Mutational analysis of a nanobody designed against a DUF2188 protein

The target was a DUF2188 domain-containing protein from Sphingomonadaceae.

Target sequence: MYQIIGVQTNGKEVAVAATAKAAEALTHFRAAQNLPFAQIRVLSPDGQQISGFELSRRYDAEIRATMD

Starting nanobody, numbered sequentially rather than by an antibody scheme: QVQLQESGGGLVQPGGSLRLSCAASGFTSRYSLWSWVRQAPGEGREWVSSIQDSGDSTWYADSVKGRFTIARDNVKNTLYLLMDSLKSDDTAVYYCAKYVERGRGRSYYYWGQGTQVTVSS

Predicted complex (target, then binder):
Amino acid sequence: MYQIIGVQTNGKEVAVAATAKAAEALTHFRAAQNLPFAQIRVLSPDGQQISGFELSRRYDAEIRATMD
Amino acid sequence: QVQLQESGGGLVQPGGSLRLSCAASGFTSRYSLWSWVRQAPGEGREWVSSIQDSGDSTWYADSVKGRFTIARDNVKNTLYLLMDSLKSDDTAVYYCAKYVERGRGRSYYYWGQGTQVTVSS
């Protein structure tokens, strides 16, 4: 499961989404950008922190796979 | 275009309860996330809770966990925040917000004007 983690201004972390699909994870990542978090972190299904750019690349790969 | 209007705020005593509502007009269809955000006097905005429009997943700030419940009614296009065991620290203007994704790459944020909640003895 991808996890979208909001880091609050006091440093506490909260999970604000968990999903198997990069497309849904990207949607939640974008949704969280305008919420009052100091930082948004993304964890890949294997537990590694990835960038929003890498998440976008995985989304693109998923879209291409469904078009085939 | 989506418009949001909050209601249900008021003055309550510590330990009391309130239900906030946020009515949306201009309903949208793809992905959406509803949120409650509050701002206490002289402080920055604080995220309180979120709910997926299409699912049952809910999230809460630690400061409100176990006391607040977020809920939605998609038939009425309305978001709720049920607040129990209110404390003076909960005094704030409460805003609802909706993130909407329409088509590829287009996304929008909508905010209400806020409703005042005051917890005072």
């Amino acid at each position: 499961m991808y996890q979208i983690i909001g880091v609050q201004t006091n440093g506490k972390e909260v999970a604000v989404a968990a999903t198997a699909k990069a497309a849904e994870a990207l949607t939640h990542f974008r949704a969280a950008q305008n919420l009052p978090f100091a930082q948004i972190r993304v964890l890949s299904p294997d537990g590694q922190q990835i960038s929003g750019f890498e998440l976008s690349r995985r989304y693109d790969a998923e879209i291409r796979a469904t078009m085939d | 275009q989506v418009q949001l209007q909050e209601s249900g705020g008021g003055l309550v005593q510590p330990g009391g309860s309130l239900r906030l509502s946020c009515a949306a007009s201009g309903f949208t269809s793809r992905y959406s996330l509803w949120s409650w955000v509050r701002q206490a006097p002289g402080e920055g905005r604080e995220w309180v809770s979120s709910i997926q429009d299409s699912g049952d997943s809910t999230w809460y700030a630690d400061s409100v966990k176990g006391r607040f419940t977020i809920a939605r009614d998609n038939v009425k296009n309305t978001l709720y925040l049920l607040m129990d065991s209110l404390k003076s620290d909960d005094t704030a203007v409460y805003y609802c917000a909706k993130y909407v994704e329409r088509g590829r790459g287009r996304s929008y944020y909508y905010w209400g004007q806020g409703t005042q909640v005051t917890v005072s003895s």

All complexes were modeled, and all binding outcomes are predictions rather than measurements.

(1) S35W/W59L was made in the starting nanobody, the initial reference. S35 in CDR1 had grazed target L35, and W59 in CDR2 had lain along target strand residues A15, V16 and A17. The predicted outcome for target engagement was a loss. No reliable complex emerged, so crowding at position 35 and reduced coverage of the strand remained only possible causes.

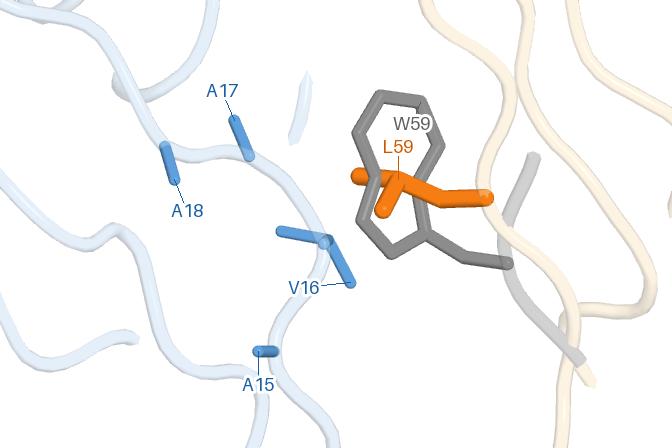
W59L beside target A15, V16, A17 and A18, with the old side chain in gray, the new one in orange and target residues in blue. The close-ups each come from a single predicted structure, whose polar contacts are dashed; some don't hold up in repeat predictions, and the text doesn't count them.

(2) L33R/Q52N/Y99T/Y109V altered residues facing a target helix. L33 had contacted target A31 and Q52 target H28, while in CDR3, Y99 had met target R30 and A31, and Y109 target A31 and N34. The variant was expected to bind more weakly than the reference. Its placement was uncertain, but removing aromatic rings and adding charge near a small nonpolar residue may have been unfavorable.

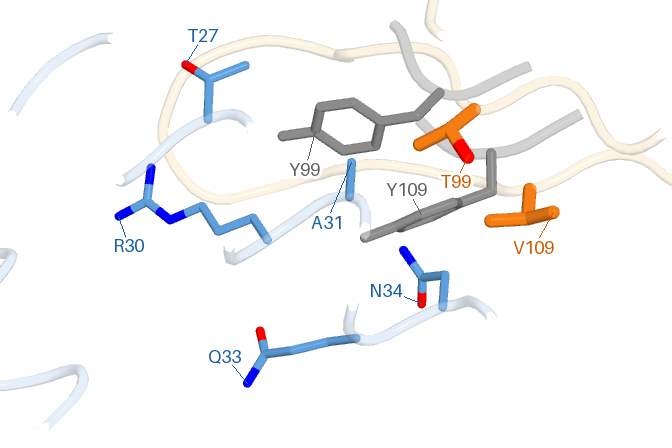
Y109V and Y99T with target T27, R30, A31, Q33 and N34.

(3) Q52E/E101Q moved a negative charge from CDR3 to CDR2. Q52 had rested against target H28, and E101 had formed a hydrogen bond to target T27 and a salt bridge with target R30. Introducing the pair was predicted to leave binding intact, and the reference was retained. E52 gained a hydrogen bond to target H28, whereas Q101 only brushed the former partners of E101, so a gain may have offset a loss.

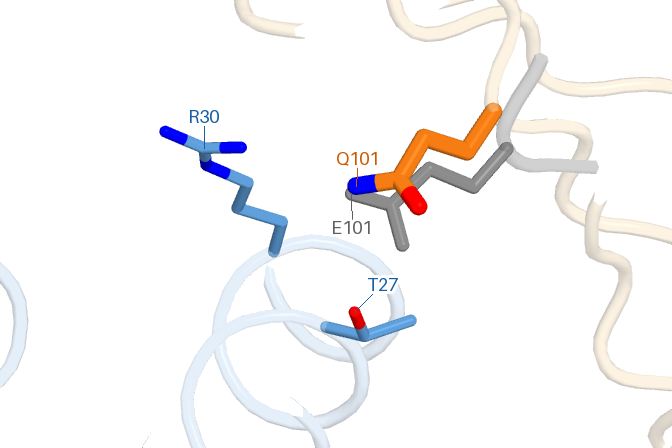
E101Q with target T27 and R30.

(4) Q52L/V100I/R102Y/R104S replaced the glutamine next to target H28 and three CDR3 residues that had lacked persistent target contacts. The computed outcome was essentially no change, and the mutations were not kept. The binding geometry was unresolved, making this weak evidence that they were tolerated.

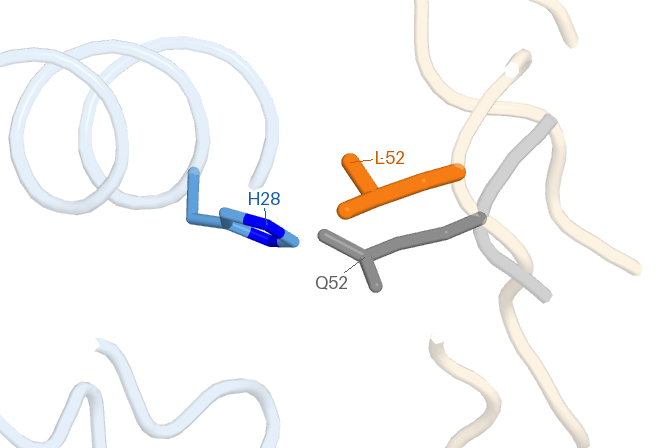
Q52L with target H28.

(5) S35F/Y99W/E101I/Y109N enlarged the serine near target L35 and replaced the CDR3 residues that had engaged target T27, R30, A31 and N34. Weaker binding than the reference was predicted. No dependable structure was obtained. Isoleucine cannot make the polar bonds of E101, but any of the four mutations could have contributed.

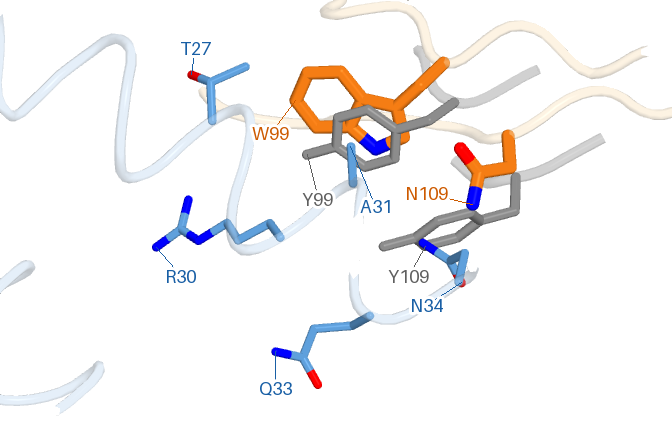
Y99W and Y109N with target T27, R30, A31, Q33 and N34.

(6) In Y31H/L33R/S50G/Y99I, the original Y31 had contacted target T27, L33 target A31, and Y99 target R30 and A31, while S50 had skimmed target L35. Introducing these mutations was predicted to lower binding. The new contacts could not be assigned. As in variant 2, an arginine at position 33 accompanied loss of the ring at 99, and either might have disrupted packing around target A31.

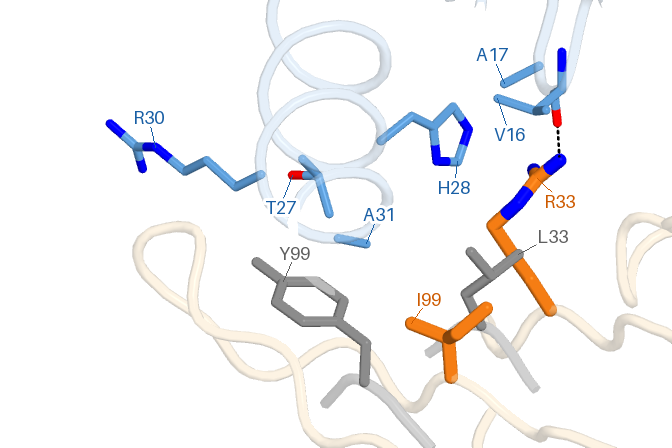
L33R and Y99I with target V16, A17, T27, H28, R30 and A31.

(7) Y31I/Q52F/Y108D changed Y31, which had leaned on target T27, Q52, which had met target H28, and Y108, which had no stable partner. The predicted effect on engagement was negligible, and the reference stood. F52 spread across target E24, T27 and H28, and binder L33 also reached that histidine, but I31 kept only a marginal contact with target T27. D108 remained unengaged. Opposing effects may have canceled.

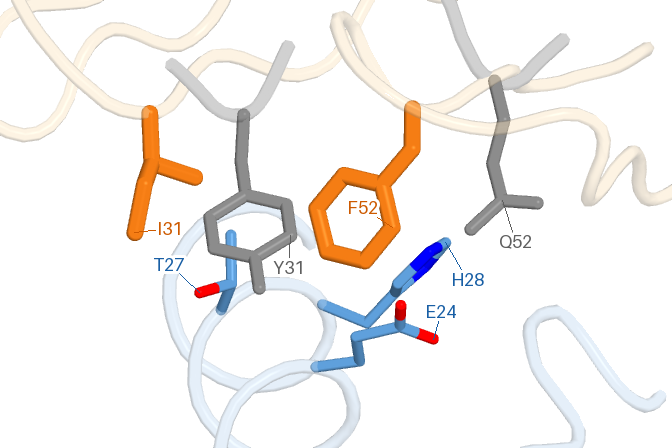
Q52F and Y31I with target E24, T27 and H28.

(8) L33Y/S35T/Y109K affected L33, which had contacted target A31, S35, which had grazed target L35, and Y109, which had covered target A31 and N34. The variant was expected to bind less tightly than the reference. It could not be positioned reliably, but extra bulk at 33 or a charge at 109 may have suited this largely nonpolar patch poorly.

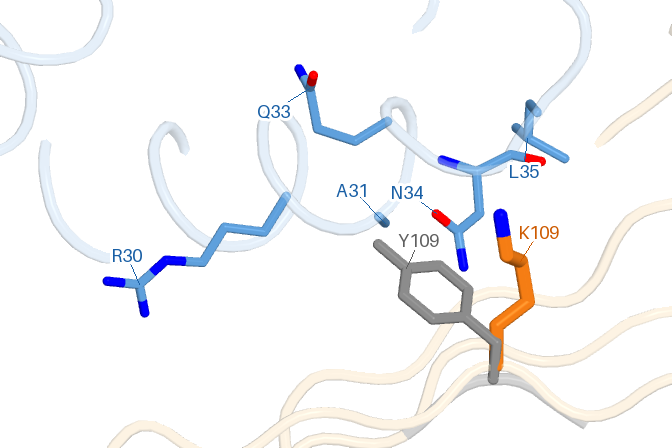
Y109K, superimposed on the reference pose, with target R30, A31, Q33, N34 and L35.

(9) L33V/Y109F shortened the leucine facing target A31 and removed the hydroxyl from the tyrosine facing target A31 and N34. Introducing the pair was predicted to raise binding, and the variant became the reference. V33 contacted target H28 and A31, and F109 lay against target N34 and L35. Binder S35 closed on target L35, while framework W47 lost contact with target L35 and P36. The less polar ring plausibly suited the target leucine, although neither mutation was tested alone.

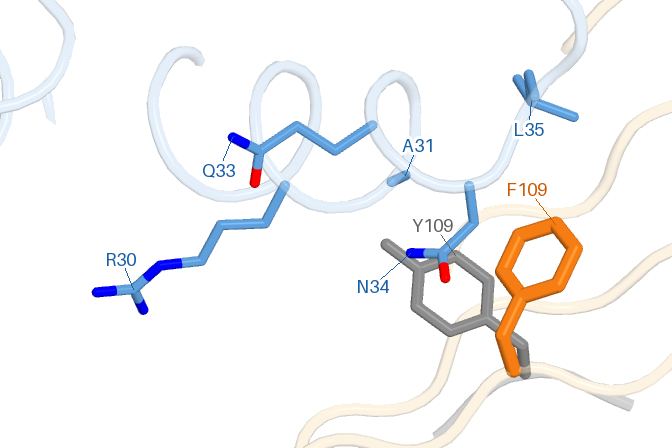
Y109F with target R30, A31, Q33, N34 and L35.

(10) Y31F/Y99R was made in the new reference, where Y31 had no lasting contact and Y99 spanned target T27, R30 and A31. The predicted outcome was a large loss. Although no trustworthy pose was found, Y99R was the likelier cause, since it exchanged an interface ring for a positive charge near target R30.

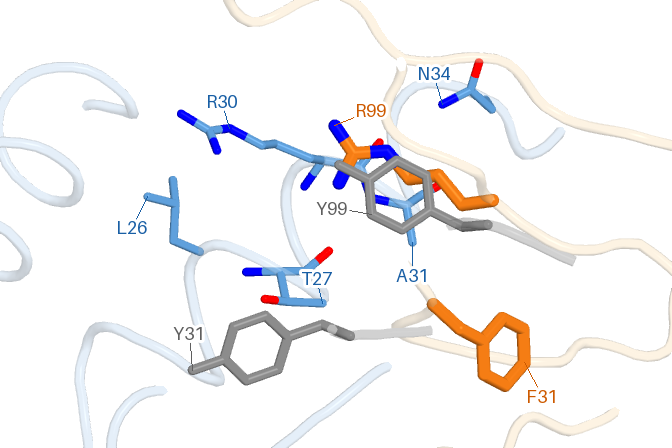
Y99R and Y31F, superimposed on the reference pose, with target L26, T27, R30, A31 and N34.

(11) Y31I/S35F/F109V replaced the unengaged Y31, the serine against target L35, and the ring against target N34 and L35. The variant was expected to bind more weakly than the reference. I31 grazed target T27, and V109 retained only target N34. F35 and binder W47 both contacted target L35, but W47 lost a backbone hydrogen bond to target Q8. Bulk at 35 may have shifted the framework without compensating for the missing ring at 109.

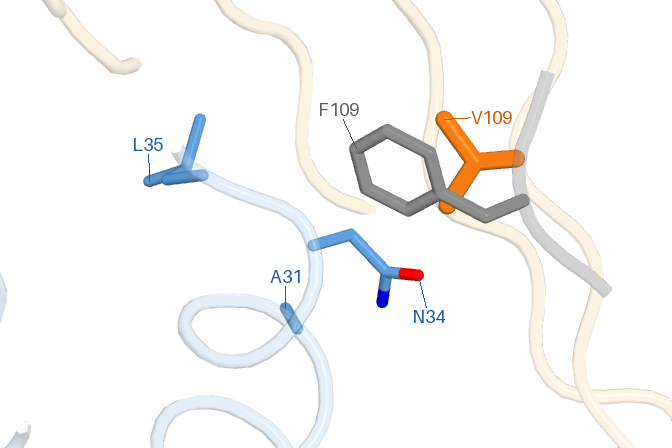
F109V with target A31, N34 and L35.

(12) Y99F/E101S removed the hydroxyl from the ring over target T27, R30 and A31, together with the carboxylate bonded to target T27 and R30. Introducing both was predicted to lower binding. F99 preserved the ring contacts and binder W47 regained target P36, but S101 scarcely reached target T27. Loss of the hydrogen bond and salt bridge was the probable cause, with no new polar bond to compensate as there had been in variant 3.

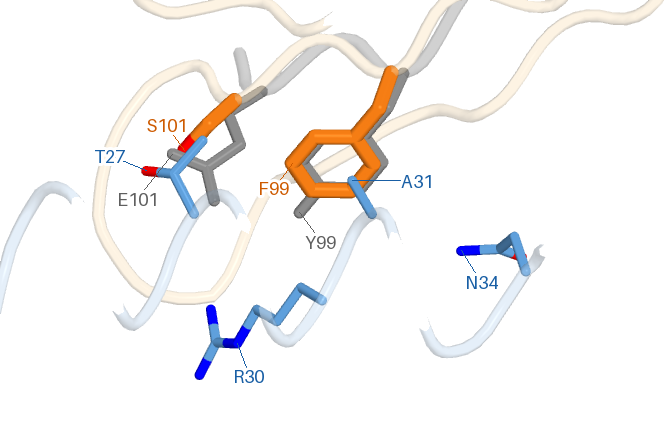
Y99F and E101S with target T27, R30, A31 and N34.

(13) Y31W/S35T/Y99F/F109M changed the unengaged Y31 and three residues that together had covered target T27, R30, A31, N34 and L35. The computed outcome for engagement was a loss. T35, F99 and M109 kept their predecessors' partners. W31 reached target T27 and H28, binder V33 lost that histidine, and binder W47 settled against target Q8. These contacts did not clearly explain the decline.

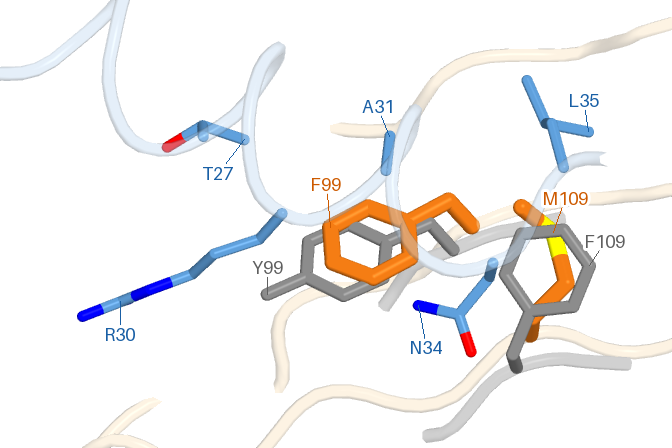
Y99F and F109M with target T27, R30, A31, N34 and L35.

(14) Q52L/D56S/R102Y replaced Q52, which in this reference had hydrogen-bonded to target H28, and two residues without stable contacts. Binding was expected to be weaker than for the reference. L52 still touched the histidine, while S56 and Y102 stayed unengaged. Binder W59 gained target A18, and W47 gained target L35 but lost its backbone bond to target Q8. The added nonpolar contacts apparently did not repay the lost hydrogen bonds.

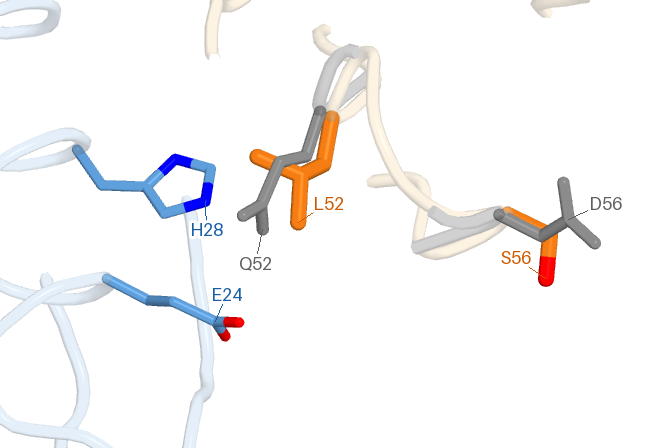
Q52L and D56S with target E24 and H28.

(15) Y31N/Y99F altered the unengaged Y31 and the tyrosine over target T27, R30 and A31. Introducing the pair was predicted to leave binding about the same, and it was not carried forward. N31 brushed target T27, and F99 maintained the tyrosine's contacts. The hydroxyl at 99 therefore appeared dispensable, which pointed to E101S as the main liability in variant 12.

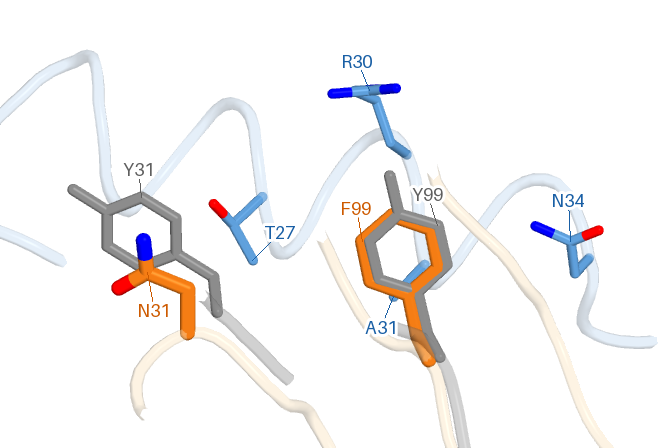
Y99F and Y31N with target T27, R30, A31 and N34.

(16) Q52F/D56G/S107R replaced the glutamine hydrogen-bonded to target H28 and two residues lacking regular partners. The predicted outcome was an improvement, and this variant became the reference. F52 lay against target E24 and H28, binder V33 lost the histidine, and G56 made no steady contact. R107 rested against target R30 despite their like charges. A broad ring on the helix may have outweighed the lost hydrogen bond, but Q52F had also appeared in the neutral variant 7, so the other mutations or the changed background probably mattered.

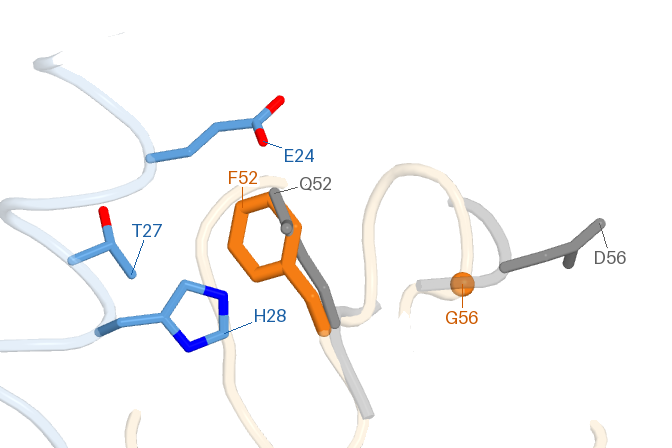
Q52F and D56G with target E24, T27 and H28.

(17) R30G/Y31T/G55T/V100I changed peripheral residues in all three binder CDRs. Y31 had grazed target T27, and the others had made no persistent contact. The variant was expected to bind more tightly than the reference and replaced it. T31 and T55 only brushed target T27 and E24, respectively, G30 and I100 stayed unengaged, and binder Y99 lost target T27. The contacts did not account for the gain, which might have reflected loop conformation.

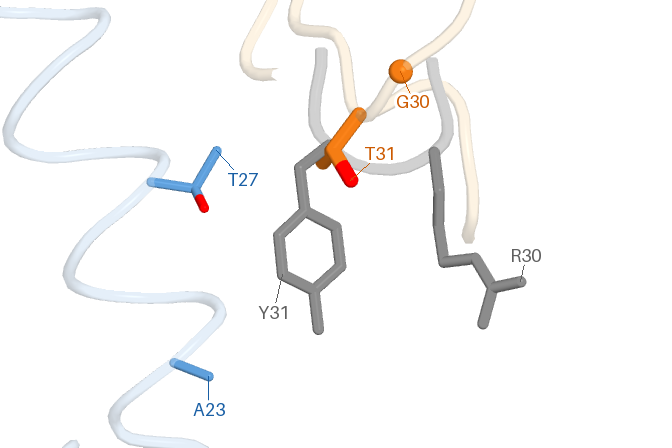
Binder mutations Y31T and R30G with target A23 and T27.

(18) F52H/W59I/F109Y altered three aromatic residues. F52 had contacted target E24 and H28, W59 target V16, A17 and H28, and F109 target N34 and L35. Introducing the set was predicted to lower binding sharply. H52 retained only target H28, and I59 only target V16. Y109 kept target N34 and hydrogen-bonded to the backbone of target R30, but left target L35. In the framework, W47 gained contacts with target Q8, L35 and P36, while R45 lost its backbone bond to target T9. Reduced nonpolar coverage at the mutated sites probably outweighed the gains.

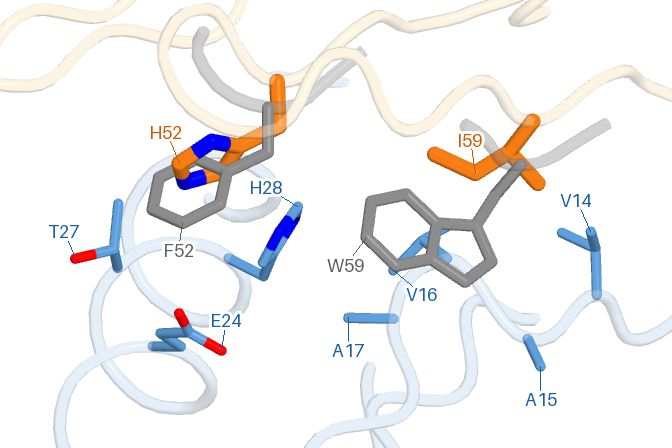
W59I and F52H with target V14, A15, V16, A17, E24, T27 and H28.

(19) F52Y/W59E added a hydroxyl to the ring against target E24 and H28 and replaced the tryptophan spanning target V16, A17 and H28. The predicted outcome was a loss. Y52 kept its partners and added target T27, whereas E59 held only target V16. A small, charged side chain was probably a poor substitute for an indole bridging strand and helix.

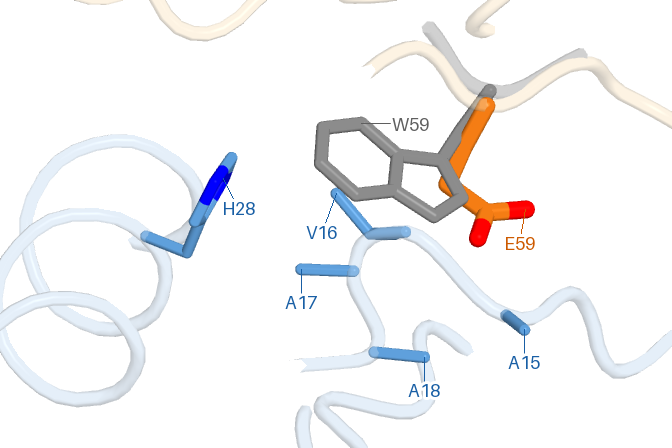
W59E with target A15, V16, A17, A18 and H28.

Variant 17 was the best design overall. It combined L33V/Y109F, Q52F/D56G/S107R and R30G/Y31T/G55T/V100I, had a confidently modeled interface, and was predicted to bind far better than the starting nanobody.

Final sequence: QVQLQESGGGLVQPGGSLRLSCAASGFTSGTSVWSWVRQAPGEGREWVSSIFDSTGSTWYADSVKGRFTIARDNVKNTLYLLMDSLKSDDTAVYYCAKYIERGRGRRYFYWGQGTQVTVSS

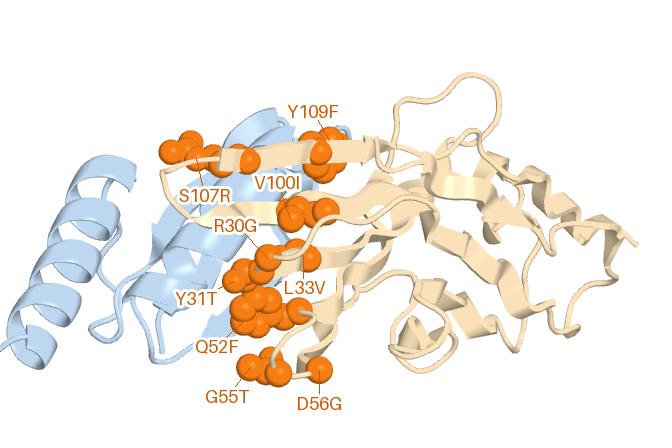
The final complex, with the target in pale blue, the binder in pale orange and side chains that differ from the start as orange spheres.

The predictions favored aromatic coverage of the target's helix and neighboring strand. F52 lay on target E24 and H28, W59 bridged target V16, A17 and H28, tyrosine or phenylalanine at 99 covered target R30 and A31, and F109 met target N34 and L35. Between these rings, compact V33 and S35 fitted against target A31 and L35, respectively. E101 supplied polar bonds to target T27 and R30, and R107 was tolerated beside that arginine. The framework also contributed: R45 and W47 made backbone hydrogen bonds to target T9 and Q8 and, with V37, covered target V14, V16, P36 and F37.

Variants were predicted to fare worse when they replaced W59 or F109, removed the ring at 99, placed large residues at 33 or 35, or gave up the bonds of E101 without compensation. The largest predicted losses accompanied arginine at 99 and the joint replacement of F52, W59 and F109. Because every variant carried several mutations, these preferences for individual positions remain inferences.